Q: How does a small protein grip a mostly helical surface where charged side chains mingle with nonpolar ones, given that every polar group it buries must give up contact with water? The target is lysozyme g from a bony vertebrate, and the binder is a 75-residue minibinder.

The target sequence is: MGSHEMAEELKHMNKYKSIIKRVGRNHGVAPSVIAGIISRETRAGTGAGLDNGWGDNGNAFGLMQVDKNYHRPRGRWDSEEHLSQATGILVDIIGSVQKKFPSWTEEQQLRGGLAAYNMGLDNVHSYSEVDKKTTGGDYSKDVLARAQFYKSNDY

The starting binder is: RTHFSFESLRSPRLQRLLRKAKKGELTEEEREQLFSKYIFYSNTVERFYKKGDFETAKKLEKLLNKYFKDFLASQ

Co-folded model of the target and the binder:
């Protein structure tokens, strides 16, 4: 990922910074991780495939691309209500990964939760292949790399 | 829920990684591991804030920032 593209994306993400921090506090999730997901999913809302907040051929909604087949989307596509819903889904998925894989380290369970956010819990089978079936084969690793960028920019 | 203990911040493995970060000696794999640990503790701070345990949240946040200072500055 080029530094010029991330610096440009940061300008767009910054309008959501206070919302992201509030949602992170309310759900017990580091704001940088929320920003990392928004970055990977929609490039802070600038992704070319969005149509009124809908991506994935109309199956995923909002900045964090909530799957309409499993959840009724709440709020506007770039709203605090949307971010709160999506972050709650992430928290629930991390908890399910912890239950499914209690012997994984806490760090591995976080990676698993991020991977499962993208590909579903049923596709998480082993840590060594945690991202194999995710979009691009690198989802959780890439989200954490993006999270590192946003953390260095006060998220 | 994963159990948190302040003693985990003193683990030999974590302290070794933090010392390597200070000396600029982390491998890429070790850097990824250390950032993942940082995120786990950051989430833990947010969880204590969420449940209203502000004293623990602030104490952990201060220790986390202190211990990871050099690592985060090198990013």
């Amino acid at each position: 990922m080029g530094s010029h593209e991330m610096a440009e994306e940061l300008k767009h993400m910054n309008k959501y910074k206070s919302i992201i921090k509030r949602v992170g506090r309310n759900h017990g999730v580091a704001p940088s991780v929320i920003a990392g997901i928004i970055s990977r999913e929609t490039r802070a809302g600038t992704g070319a495939g969005l149509d009124n907040g809908w991506g994935d051929n109309g199956n995923a909604f909002g900045l964090m691309q909530v799957d309409k087949n499993y959840h009724r989307p709440r709020g506007r596509w770039d709203s605090e209500e949307h971010l709160s819903q999506a972050t709650g889904i992430l928290v629930d998925i991390i908890g399910s990964v912890q239950k499914k894989f209690p012997s994984w380290t806490e760090e591995q369970q976080l990676r698993g939760g991020l991977a499962a956010y993208n590909m579903g819990l049923d596709n998480v089978h082993s840590y060594s292949e945690v991202d194999k079936k995710t979009t691009g084969g690198d989802y959780s690793k890439d989200v954490l790399a993006r999270a590192q960028f946003y953390k260095s920019n006060d998220y | 829920r994963t159990h948190f203990s302040f003693e985990s911040l003193r683990s030999p493995r974590l302290q070794r990684l933090l010392r390597k970060a200070k000396k600029g000696e982390l491998t890429e794999e070790e850097r990824e591991q250390l950032f993942s640990k940082y995120i786990f503790y950051s989430n833990t701070v947010e969880r204590f804030y969420k449940k209203g345990d502000f004293e623990t949240a602030k104490k952990l946040e201060k220790l986390l920032n202190k211990y990871f200072k050099d690592f985060l500055a090198s990013q």

A: It has to match both shape and chemistry, and the starting design has no reliably predicted position on the target. All structures and binding effects here are computed rather than measured, reflecting how a structure prediction model rates the interface.

Q: What does E46V do, in the binder's third helix?

A: Without a settled pose, Glu46 has no contacts to assign. The mutation is predicted to impair binding. The variant cannot be placed reliably either, so contacts offer no explanation.

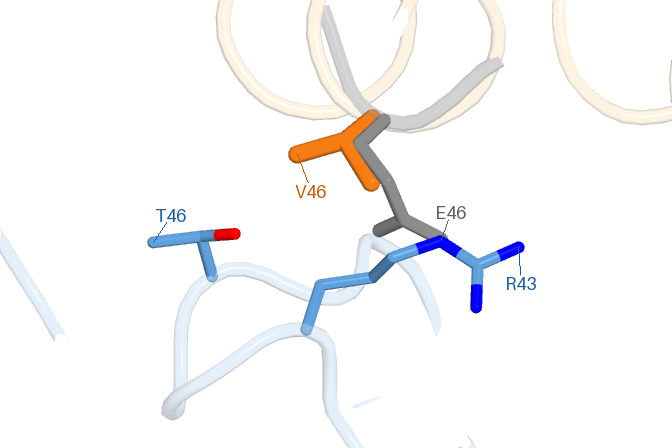
E46V is shown with the old binder laid onto the new pose, the old side chain gray, the new one orange, and target Arg43 and Thr46 blue. Throughout, dashed lines are the polar contacts of just the one model drawn; a bond that most other predictions lack is treated as absent in the text.

Q: And reversing that charge with E46K?

A: Replacing the same unplaced glutamate with lysine is also predicted to impair binding. The pose remains uncertain, so no particular charge on the target can be blamed.

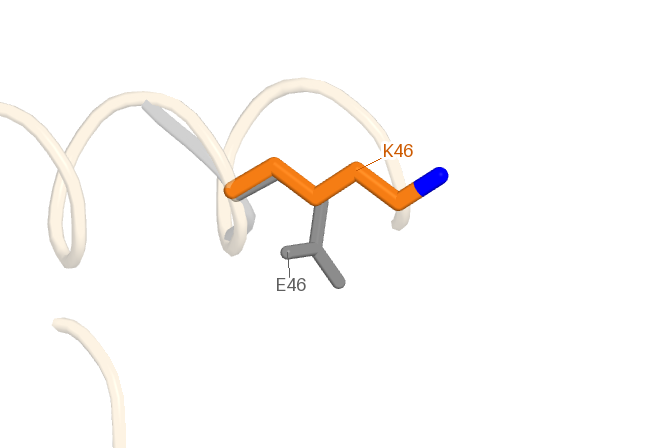
E46K is shown with the old binder laid onto the new pose and no target residue near enough to draw.

Q: What about Q75N, at the binder's tip?

A: Gln75 ends the chain in a loop and has no dependable partner. Predicted binding is about unchanged. Asparagine keeps the amide on a shorter arm, and the binder still has no clear position.

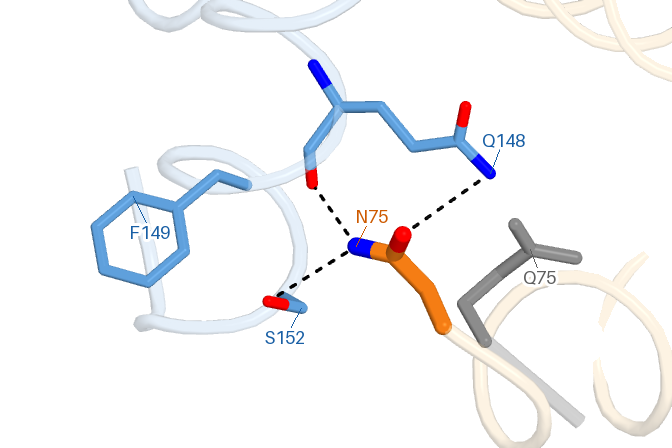
Q75N appears with target Gln148, Phe149 and Ser152.

Q: Suppose E46G removes the glutamate side chain altogether?

A: Glu46 still has no defined partners, and glycine leaves predicted binding much the same, with the pose unresolved. That suggests the glutamate contributes little to the starting design.

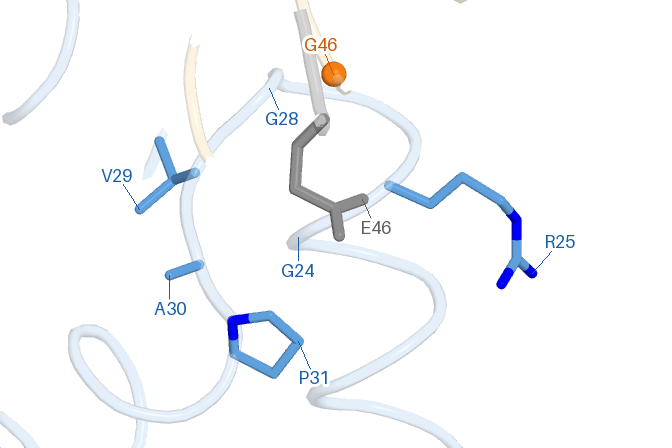
E46G is drawn with target Gly24, Arg25 and Gly28 through Pro31.

Q: How does K37R fare?

A: The contacts of the binder's Lys37, in the third helix, are likewise uncertain. The swap makes little difference to predicted binding. Arginine preserves the positive charge, and no firm pose emerges.

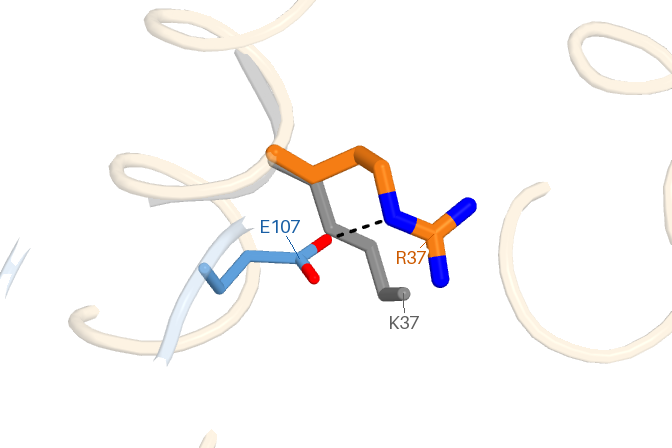
K37R is shown with target Glu107.

Q: What if F35Y adds a hydroxyl to a ring on that helix?

A: The binder's Phe35 has no trustworthy contacts in this design. Tyrosine is predicted to impair binding, for reasons the uncertain pose cannot reveal. The starting sequence remains the best design so far.

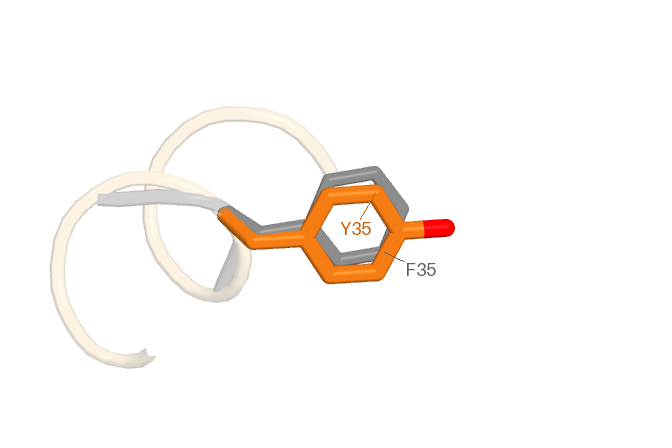
F35Y is shown with the old binder overlaid on the new pose and no target residue within drawing range.

Q: What happens next door with S36I?

A: The binder's Ser36 is small and polar, with no assignable partner. Isoleucine is predicted to improve binding greatly, and this becomes the best design so far. The binder now takes a definite position, with Ile36 against target Glu107, Arg111 and Leu144. It probably supplies a nonpolar anchor between the leucine and the hydrocarbon stems of the two charged residues.

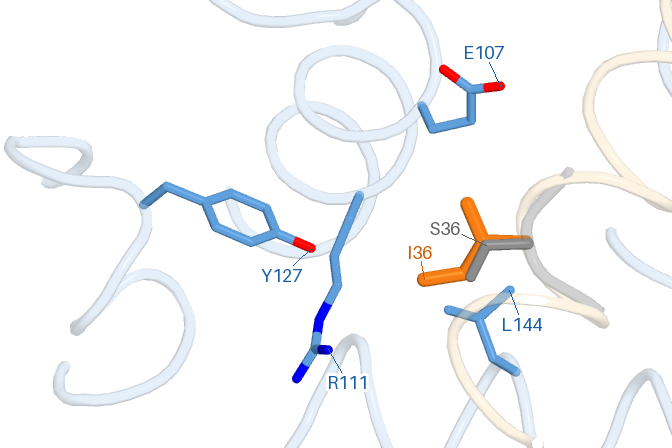
S36I appears with target Glu107, Arg111, Tyr127 and Leu144.

Q: With Ile36 carried forward, what does I39S do?

A: One helical turn along, the binder's Ile39 rests on target Val33 and Leu110. Serine is predicted to impair binding severely, and the pose becomes uncertain again. A short hydroxyl side chain presumably cannot cover that hydrophobic patch, so Ile39 stays.

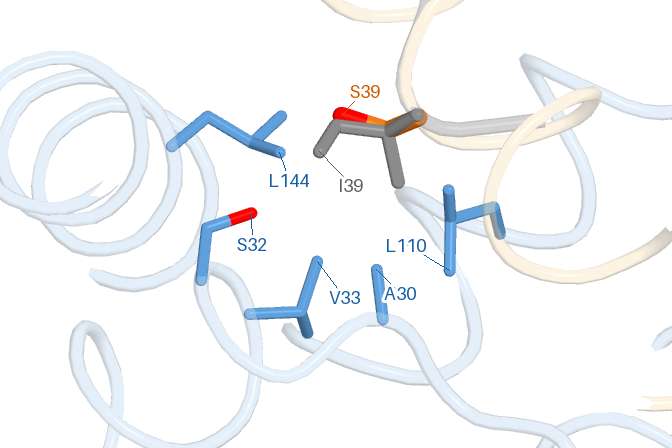
I39S is drawn with target Ala30, Ser32, Val33, Leu110 and Leu144.

Q: What about E46M?

A: In the best design so far, Glu46 lies against target Arg25, Gly28, Val29 and Pro31, forming a salt bridge with the arginine. Methionine is predicted to improve binding and is kept. It gives up the salt bridge but retains those neighbors and adds target Gly24, while the binder's Gln75 picks up target Ser152.

A flexible, unbranched, nonpolar chain may suit this stretch better than branched valine or charged lysine. Those mutations, like the glycine, were made without Ile36, so the comparison is loose.

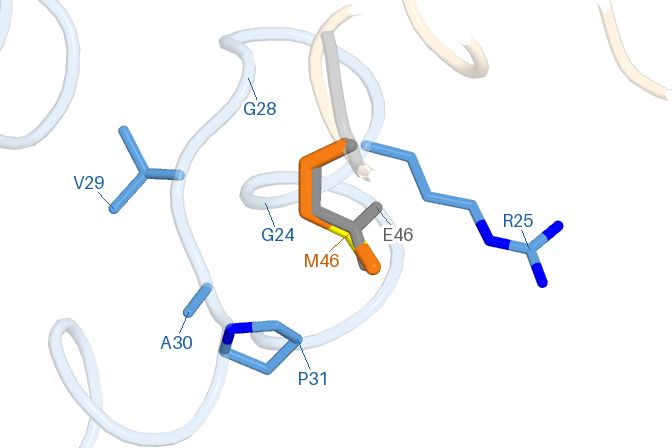
E46M is shown with target Gly24, Arg25 and Gly28 through Pro31.

Q: On that S36I+E46M design, what comes of I36Y?

A: Here Ile36 touches target Glu107 and Leu144. The mutation is predicted to impair binding sharply. Tyrosine keeps both contacts and also meets target Arg111, hydrogen bonding to it, while the binder's Phe40 gains Glu107. However, the binder's Phe35, Leu72 and Gln75 lose target Leu144, Lys151 and Ser152, respectively. The large ring may prop the surfaces apart, gaining local contacts at the expense of the wider fit.

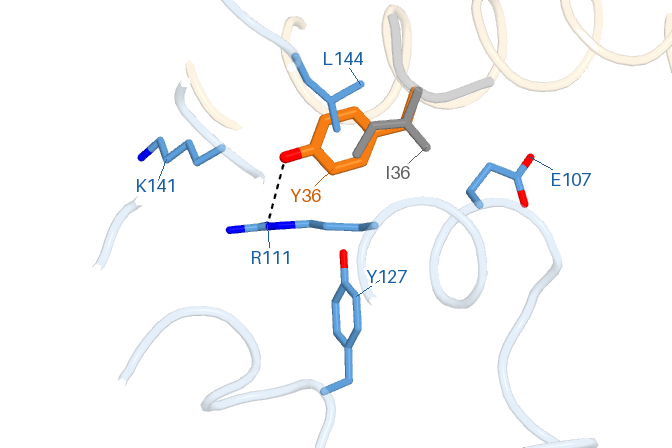
I36Y appears with target Glu107, Arg111, Tyr127, Lys141 and Leu144.

Q: And E32V, earlier in the third helix?

A: The binder's Glu32 forms a salt bridge with target Lys141. Valine is predicted to impair binding. It only grazes target Arg111, and the binder's Gln75 parts from target Ser152. The likely cost is the loss of a negative charge beside two basic residues.

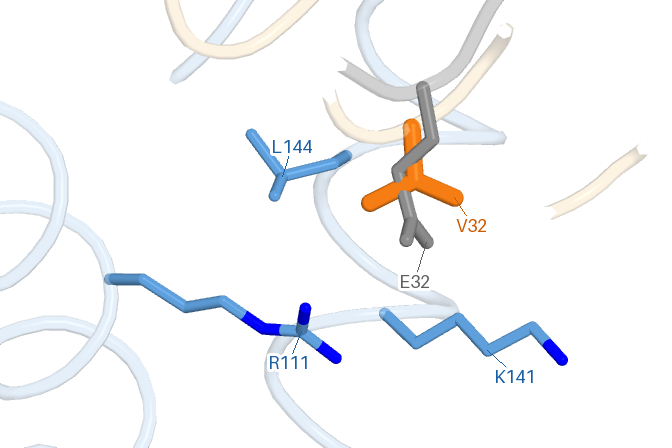
E32V is drawn with target Arg111, Lys141 and Leu144.

Q: How does N43L turn out?

A: Further along that helix, the binder's Asn43 hydrogen bonds to the backbone of target Ala30. Putting leucine there is predicted to impair binding greatly. It leans on target Gly28 and Val29, but its side chain cannot hydrogen bond. The binder's Met46 loses target Val29 and Pro31, and its Arg47 loses Gly28, although its Glu32 gains target Leu144. The asparagine's bond probably aligns this part of the helix.

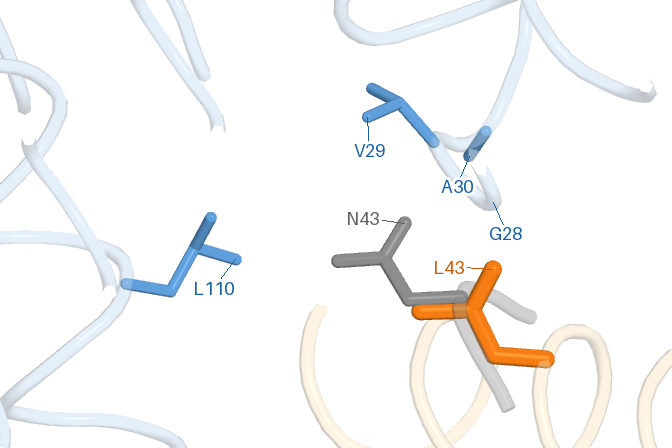
N43L is shown with target Gly28, Val29, Ala30 and Leu110.

Q: What does a positive charge do in E32K?

A: It replaces the glutamate paired with target Lys141 and is predicted to impair binding. The binder's Lys32 now sits near that same lysine, where repulsion is likely, and its Gln75 again loses target Ser152. Glu32 is retained.

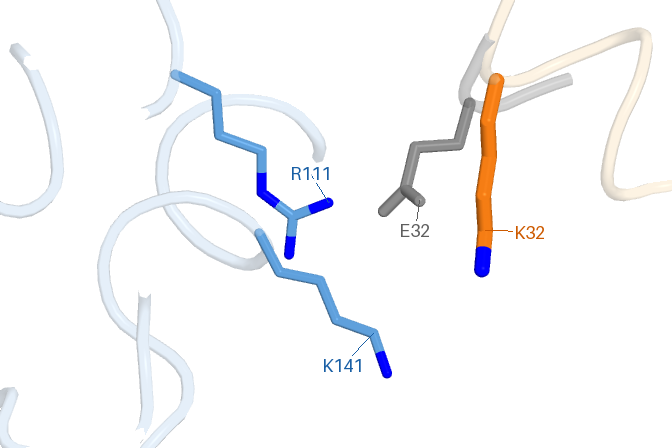
E32K appears with target Arg111 and Lys141.

Q: What about Y49I, toward the helix's far end?

A: The binder's Tyr49 lies against target Arg25. This swap is predicted to impair binding. Isoleucine finds no lasting partner, and the binder's Met46 and Gln75 lose target Val29 and Ser152, respectively. An aromatic ring offers arginine a broad face, which the shorter, branched chain probably cannot reproduce.

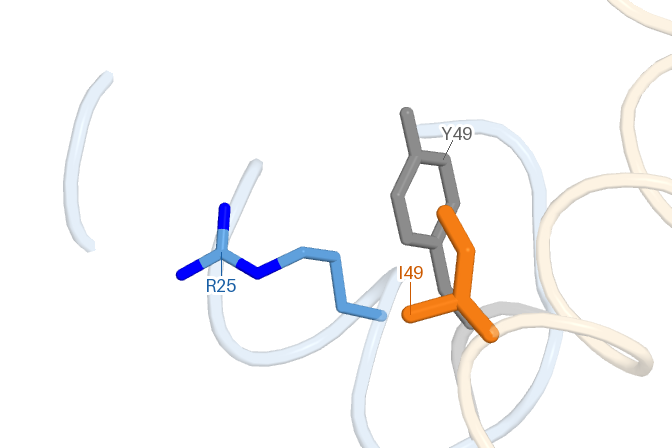
Y49I is drawn with target Arg25.

Q: And exchanging the ring in F40L?

A: Midway along the same helix, the binder's Phe40 touches target Glu106. Leucine is predicted to improve binding greatly and joins the best design so far. It contacts target Glu106, Glu107 and Leu110, while the binder's Phe4 gains Glu106 and its Ile39 gains target Ala30. The smaller side chain may nestle against the target helix more easily than a rigid ring, letting other residues settle too.

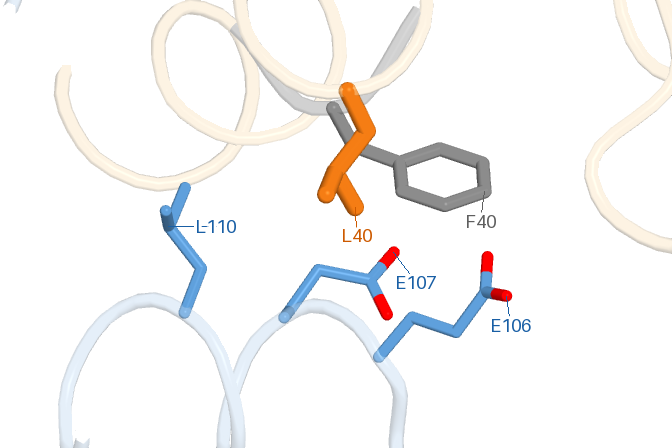
F40L is shown with target Glu106, Glu107 and Leu110.

Q: Starting from S36I+F40L+E46M, what does Q75R do?

A: The binder's Gln75 now touches target Gln148 and hydrogen bonds to it. With arginine, predicted binding holds about level, although the new residue has no stable contact. A bond at an exposed chain end may be worth little, since water can replace it. The mutation is not kept.

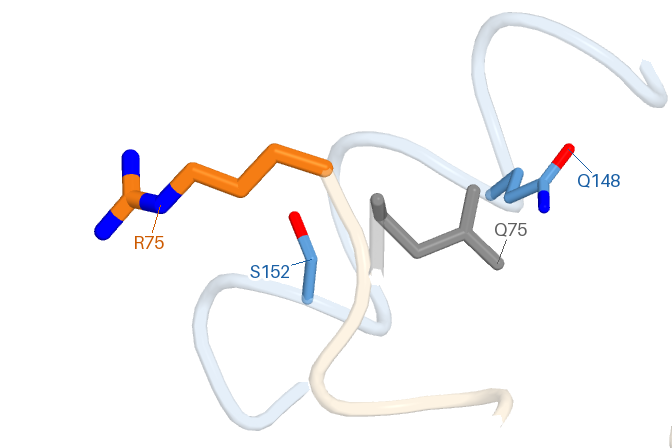
Q75R appears with target Gln148 and Ser152.

Q: What happens with N43W?

A: This replaces the asparagine bonded to the backbone of target Ala30, and it is predicted to impair binding severely. Tryptophan bonds to the backbone of target Gly28 instead and presses against target Gly28, Val29, Ile94 and Leu110. Meanwhile, the binder's Met46 loses target Gly24, its Arg47 loses Gly28, and its Lys50 loses a backbone-to-backbone hydrogen bond with target Arg25. Together with N43L, this suggests that the position needs both compact size and a well-placed polar group.

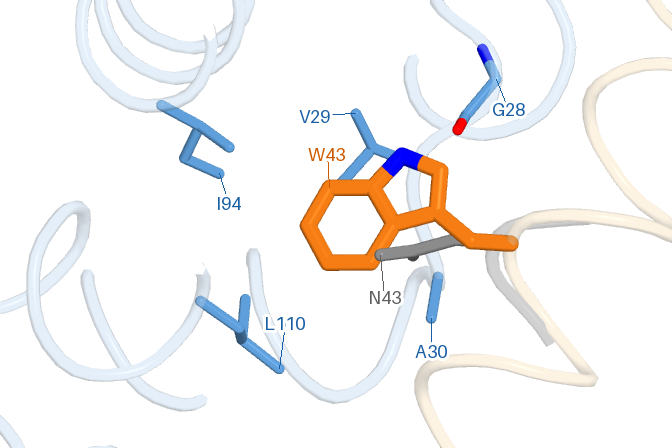
N43W is drawn with target Gly28, Val29, Ala30, Ile94 and Leu110.

Q: How about F35I?

A: The binder's Phe35 now spans target Leu144, Ala147, Gln148 and Lys151. Predicted binding scarcely changes, and phenylalanine stays. Isoleucine keeps only Gln148, and the binder's Ile39 loses target Ala30, but its Ser42 gains Ala30 and its Phe71 gains Gln148. Those new contacts may offset the losses.

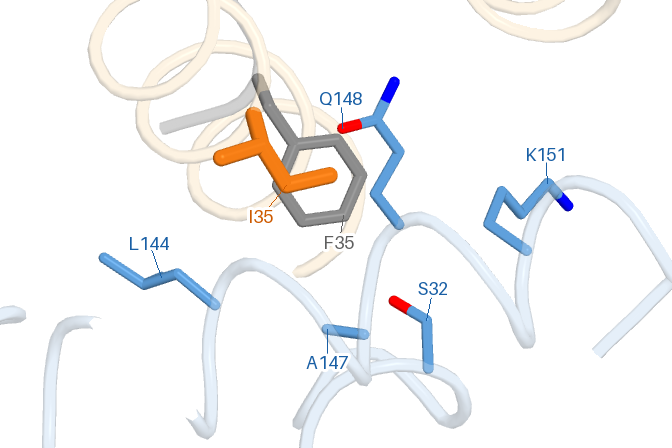
F35I is shown with target Ser32, Leu144, Ala147, Gln148 and Lys151.

Q: And shortening the acid with E32D?

A: In this design, Glu32 forms salt bridges with target Arg111 and Lys141. Aspartate leaves predicted binding about the same and is not adopted. It merely brushes Lys141. Since valine and lysine fare worse here, albeit before F40L, negative charge may matter more than the exact salt bridges.

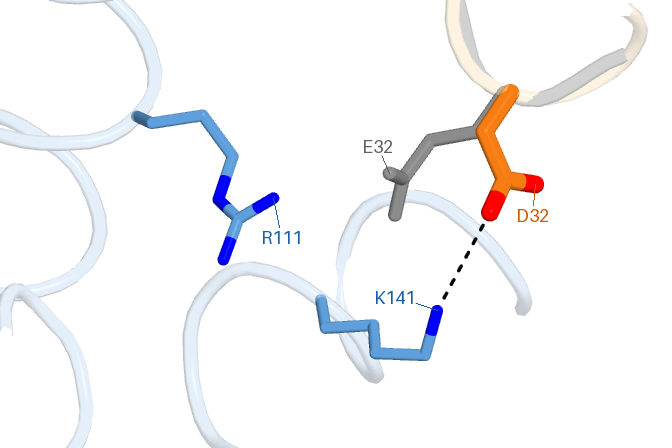
E32D appears with target Arg111 and Lys141.

Q: Which design comes out best overall?

A: It is S36I+F40L+E46M, a combination predicted to improve binding greatly over the start, with a confidently modelled interface.

Its sequence is: RTHFSFESLRSPRLQRLLRKAKKGELTEEEREQLFIKYILYSNTVMRFYKKGDFETAKKLEKLLNKYFKDFLASQ

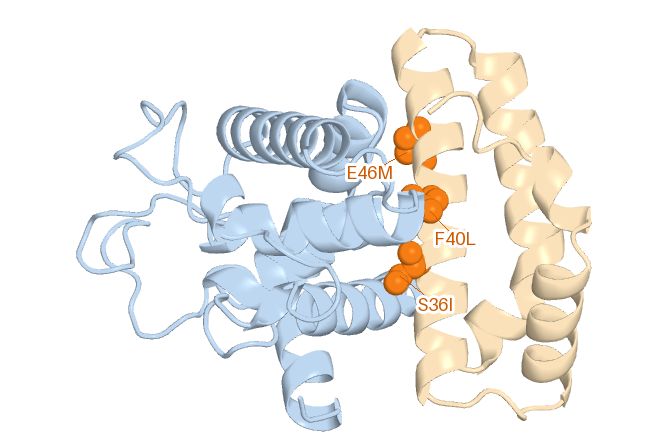
The whole complex shows the target in pale blue and the binder in pale orange, with the side chains from S36I+F40L+E46M as orange spheres.

Q: So what does this target want from a binder?

A: The predictions favor one main helix with a center of medium-sized aliphatic side chains. The binder's Ile36, Ile39 and Leu40 together cover target Ala30, Val33, Glu106, Glu107, Leu110 and Leu144. Fit seems to count for more than bulk, since serine at 36 or 39, tyrosine at 36 and phenylalanine at 40 all fare much worse.

To one side, they favor a compact amide at binder position 43, bonded to the backbone of target Ala30, a flexible methionine at 46 along the target's stretch from Gly24 to Pro31, and an aromatic ring at 49 against target Arg25. To the other, they favor an acid at binder position 32, facing target Arg111 and Lys141. Binder position 75 tolerates the polar swaps tried, and 35 accepts isoleucine as well as phenylalanine.

The predictions argue against removing or reversing that acid's charge, trading Tyr49 for a shorter branched chain, or putting a greasy or bulky residue in place of Asn43. They also caution against enlarging a side chain for extra contacts when doing so costs contacts elsewhere in the binder.